# Substitutions in a nanobody designed against a heptose bisphosphate phosphatase

The target was D,D-heptose 1,7-bisphosphate phosphatase from Desulfonatronovibrionaceae.

Target sequence: MDIKNIFLDRDGTIIEDRHYLSSPDQIVFLPGVVQTLQAMQAAGCSLFLVTNQSGIGRGYFSMADYQLVHQALLEMLAEQNVFMKDCSFCPHAPEADCSCRKPGTGMWETISLRHALQANQSIMLGDKQEDISFGRNCGFAASILLGTGKGEKSMAGLGIPPLPAGWMEPEAPDLPGMPAAVAMDLPSAWQWLQQRYG

Starting nanobody (VHH), numbered sequentially along the chain: QVQLVESGGGLVQPGGSLRLSCAASGIDISYIGAGWYRQAPGKQRELVARSYSKTFPKYADSVKGRFTISRDNDKSTVYLQMNSLKPEDTAVYYCNIRKYLLGGADRIDSWGQGTQVTVSS

All structures and binding effects here are model predictions, and none was measured in an experiment.

## 1. Y31T

For binding to the target, Y31T was predicted to be beneficial. In the nanobody's CDR1, tyrosine had rested against A64 on a target helix. Threonine kept that contact and added target Q67, a turn further along, suggesting that a compact side chain fitted this surface more closely. The mutant became the incumbent, the best design so far.

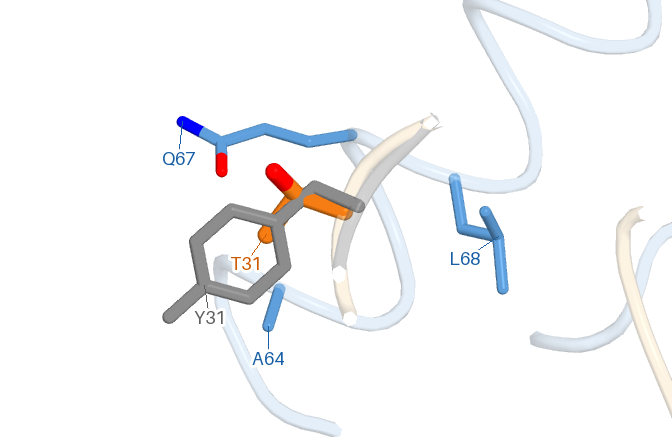
Y31T near target A64, Q67 and L68, with the old side chain gray, the new one orange and target residues blue. These views use one predicted model apiece and draw its polar contacts as dashes; the text goes by what most predictions agree on, which may be fewer bonds.

## 2. K99D

The predicted effect of K99D, in CDR3, was strongly unfavorable for binding. Lysine had only grazed target Q71, yet the aspartate mutant could not be placed reliably on the target. So slight a contact does not explain the loss. Reversing the charge near an acidic surface may have caused repulsion, or the loop may have changed shape.

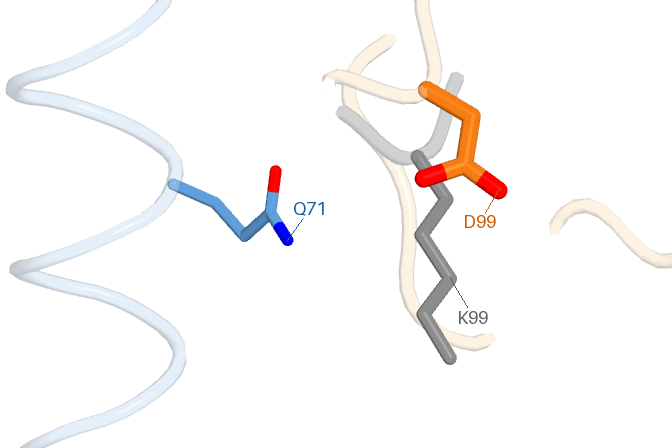
K99D beside target Q71.

## 3. G33I

The modelled effect of G33I on binding was negative. This CDR1 glycine had made no lasting contact, whereas isoleucine reached target Q71 and E75. Nanobody R50 gained a salt bridge to target E79, and nanobody Y100 a hydrogen bond to target E75. However, nanobody Y52 lost its contact with Q71 and its hydrogen bond to E75, so the added bulk may have crowded it. The substitution was dropped.

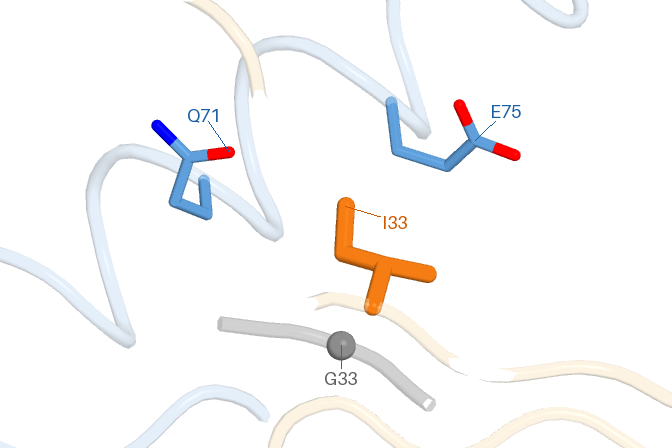
G33I with target Q71 and E75.

## 4. Y52F

For binding to the target, Y52F was computed to be beneficial. The CDR2 tyrosine had lain against target P24, Q71, A72 and E75, hydrogen-bonding to E75. Phenylalanine gave up that bond, kept the packing and also reached target L68. Meanwhile, nanobody I32 met target Q71, and nanobody Y100 formed a hydrogen bond to E75.

A ring without a hydroxyl probably suited the nonpolar patch of P24, L68 and A72, while E75 found another partner. The incumbent now carried Y31T and Y52F.

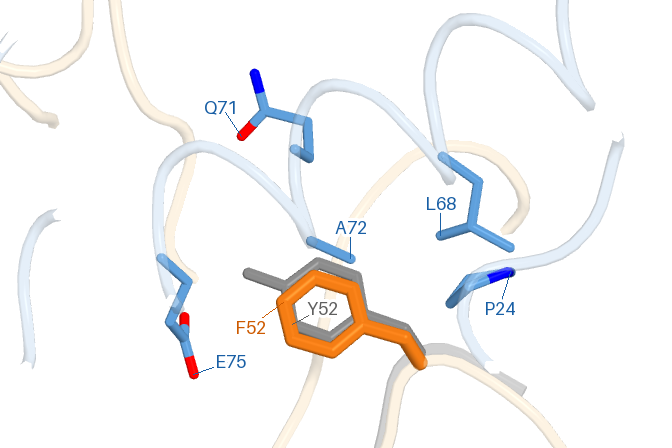
Y52F among target P24, L68, Q71, A72 and E75.

## 5. G103T

G103T had a strongly unfavorable predicted effect on binding. The CDR3 glycine had formed a backbone-to-backbone hydrogen bond with M84 in a target loop. Threonine bonded instead to the backbone of target D86, and nanobody A105 took over M84, suggesting that CDR3 had slipped. Nanobody Y100 lost its bond to target E75, and nanobody L102 left target R114.

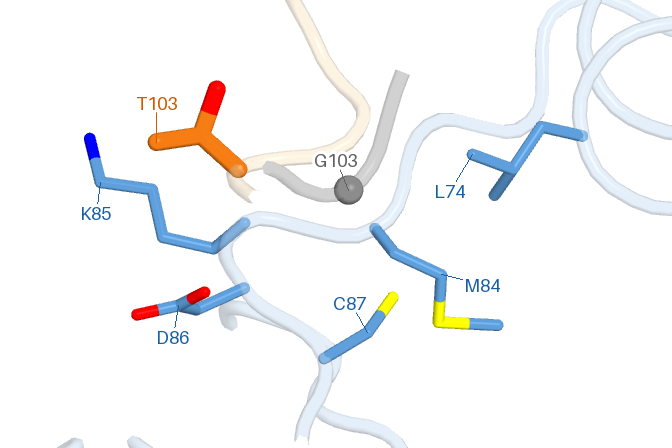
G103T near target L74, M84, K85, D86 and C87.

## 6. G103N

The effect of G103N on binding was predicted to be strongly negative. Asparagine preserved the backbone bond to target M84, so that bond alone was not sufficient. Nanobody Y100 and L102 again lost their respective links to target E75 and R114. The position may have needed glycine's small size or its unusual backbone freedom.

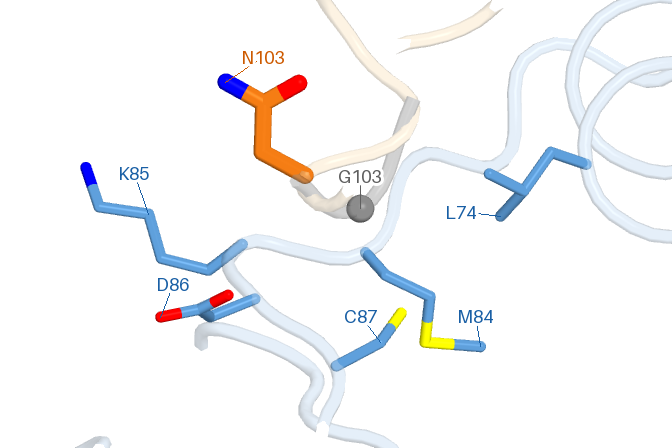
G103N near target L74, M84, K85, D86 and C87.

## 7. L102I

For binding to the target, L102I was expected to be roughly neutral. This CDR3 leucine had touched D86 on a target strand and R114 on a target helix. Isoleucine kept only D86, which implied that the R114 contact contributed little. The incumbent retained leucine.

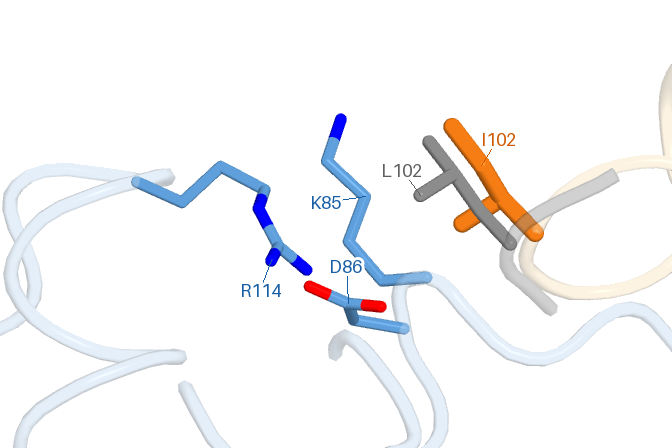
L102I with target K85, D86 and R114.

## 8. R50M

The computed effect of R50M was strongly unfavorable for binding. The CDR2 arginine had lain against target E75 and formed a salt bridge with it. Uncharged methionine made no persistent contact, and nanobody I32 and T55 lost their respective links to target Q71 and D25.

Nanobody R98 bridged to E75 instead, while nanobody F56 met target P24 and nanobody A105 bonded to the target M84 backbone. These gains did not compensate, suggesting that the placement of the positive charge mattered. Arginine stayed.

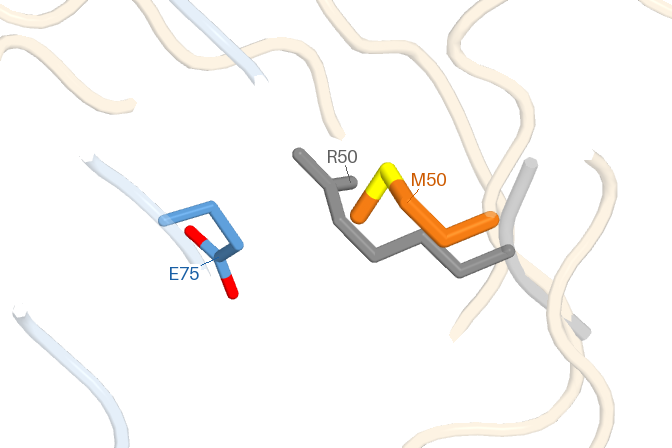
R50M beside target E75.

## 9. L102A

The modelled effect of L102A on binding was about neutral. Alanine gave up leucine's packing against target D86 and R114 and only brushed target H70, L74, K85, D86 and C87. As with isoleucine, the side chain here seemed to matter little, and the incumbent was unchanged.

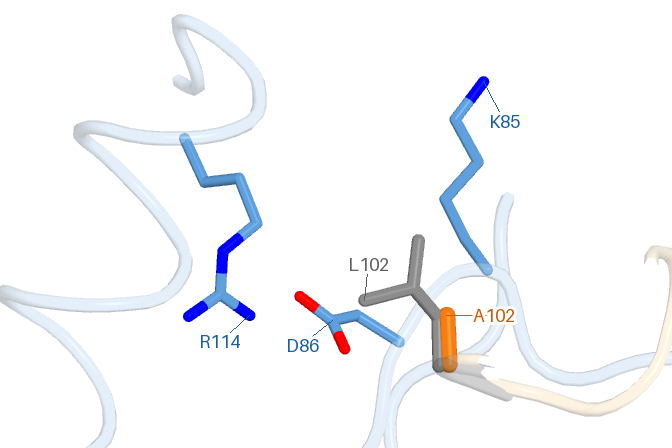
L102A with target K85, D86 and R114.

## 10. F56Y

For binding to the target, F56Y was predicted to be essentially neutral. In the incumbent, this CDR2 phenylalanine only skimmed target D25, and tyrosine found no regular partner. The position probably lay at the rim of the interface, where an added hydroxyl made little difference. It was not carried forward.

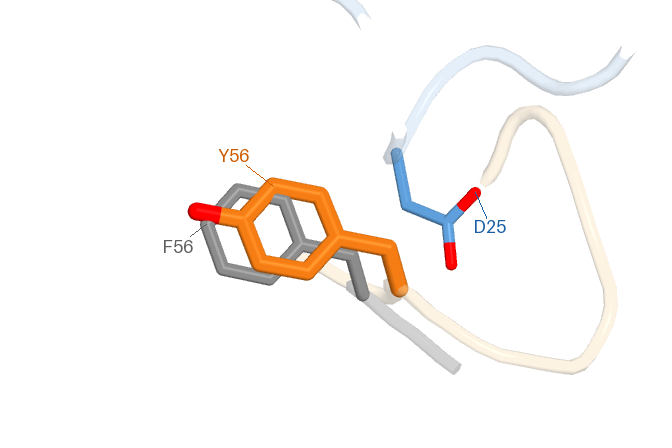
F56Y near target D25.

## 11. T31Y

T31Y, which restored the original residue alongside F52, had an unfavorable computed effect on binding. Threonine had contacted target A64 and Q67, but tyrosine reached only Q67. The hydrogen bonds from nanobody T55 to target D25 and from nanobody Y100 to target E75 also disappeared. As in the first mutant, the smaller residue seemed to seat the nanobody better, and threonine stayed.

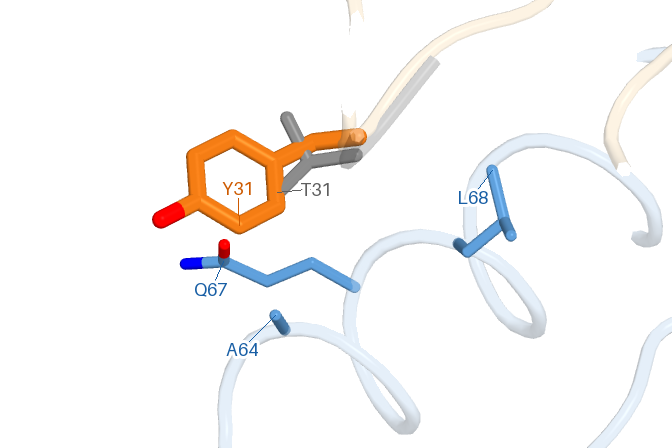
T31Y near target A64, Q67 and L68.

## 12. G103W

The predicted effect of G103W on binding was strongly negative. Glycine had held its backbone against target M84, but with tryptophan no trustworthy binding arrangement emerged. New contacts therefore could not be read, although such a large ring plausibly prevented the same close approach.

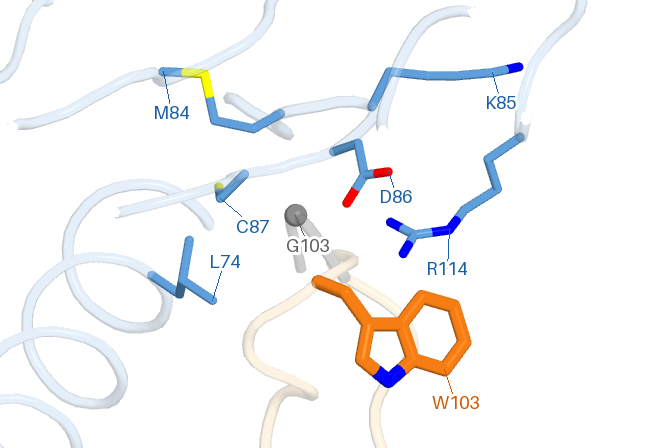
G103W laid onto the earlier design's pose, with target L74, M84, K85, D86, C87 and R114.

## 13. G103Y

For binding to the target, G103Y was modelled as strongly detrimental. Tyrosine lost glycine's backbone bond to target M84 and settled against target D86 and R114, while nanobody L102 left R114. Nanobody A105 bonded to M84, and nanobody R98 bridged to target E75, but the hydrogen bonds from nanobody T55 and Y100 to target D25 and E75, respectively, were lost. The ring apparently found room only by rearranging the interface.

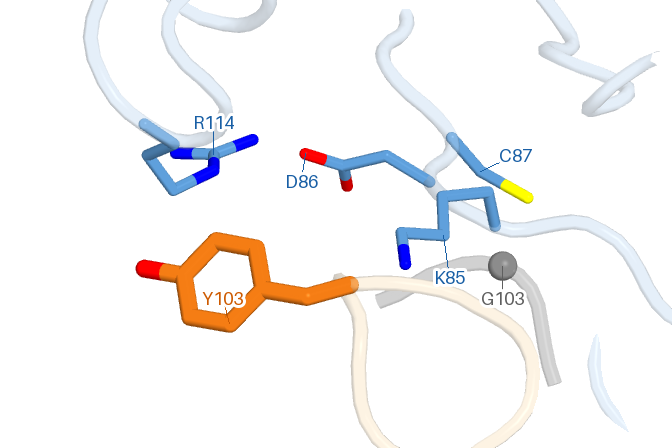
G103Y with the old binder laid onto the new pose, showing target K85, D86, C87 and R114.

## 14. T31V

The expected effect of T31V was roughly neutral for binding. Valine, similar in shape to threonine, kept the contacts with target A64 and Q67, although nanobody L102 lost target R114. Compact shape thus seemed more important than the hydroxyl at position 31. The incumbent kept threonine.

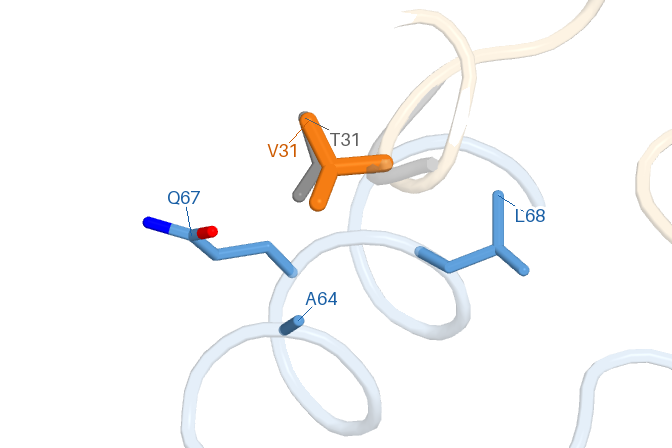
T31V near target A64, Q67 and L68.

## 15. Y100F

The computed effect of Y100F on binding was negative. Like the CDR3 tyrosine, phenylalanine made a backbone hydrogen bond to target Q71 and lay against target L74, E75 and A78. It lost the packing with Q71 and the hydrogen bond to E75, and nanobody T55 lost its bond to target D25.

The same chemical change had helped at position 52, where another residue took over the bond to E75. Here none did, which may explain the difference. Tyrosine was retained.

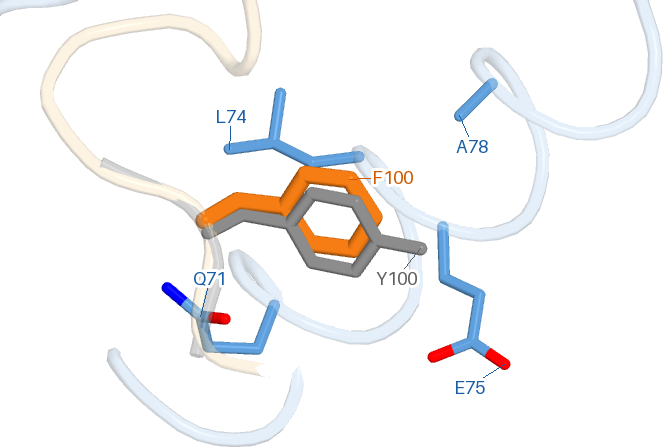
Y100F with target Q71, L74, E75 and A78.

## 16. G103L

For binding to the target, G103L was predicted to be strongly detrimental. In place of the complex with glycine bonded to the target M84 backbone, leucine gave no dependable model. Polar, aromatic and aliphatic replacements had now all fared badly, pointing to a limit on space or backbone shape.

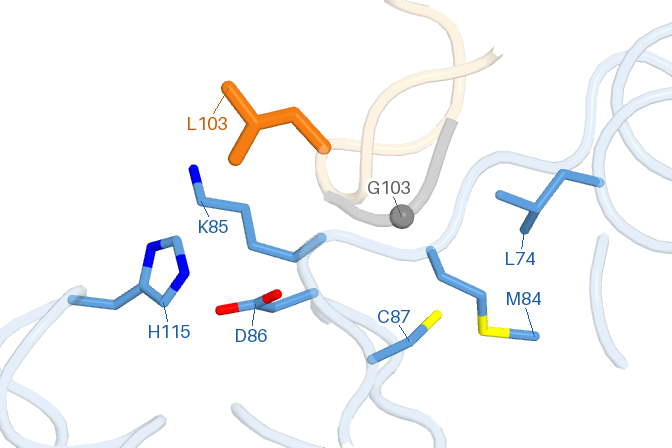
G103L laid onto the earlier design's pose, with target L74, M84, K85, D86, C87 and H115.

## The final design

The best design overall carried Y31T and Y52F. It was predicted to bind far better than the starting nanobody, with moderate confidence in the modelled interface.

Final sequence: QVQLVESGGGLVQPGGSLRLSCAASGIDISTIGAGWYRQAPGKQRELVARSFSKTFPKYADSVKGRFTISRDNDKSTVYLQMNSLKPEDTAVYYCNIRKYLLGGADRIDSWGQGTQVTVSS

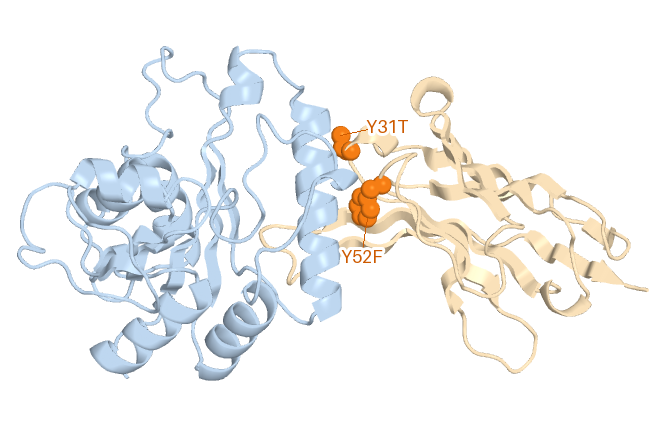
The final complex, with the target pale blue, the nanobody pale orange and the side chains that differ from the start as orange spheres.

## What this target wants from a binder

The modelled interface centered on the target helix bearing Q71 and E75. The predictions favored arginine at nanobody position 50 to pair with E75, and tyrosine at 100 to cover the helix and hydrogen-bond to the same glutamate. They favored phenylalanine at 52, against target P24, L68 and A72, and a compact threonine or valine at 31, against target A64 and Q67. Beside the target's M84 loop, they favored glycine at 103 over every replacement tried.

Nanobody positions 56 and 102 tolerated the substitutions examined. Nanobody I32, T55, K58 and A105 also touched the target, but were never varied.

The predictions argued against adding bulk at 33 or 103, placing tyrosine at 31, removing the charge of R50, reversing that of K99, or deleting the Y100 hydroxyl.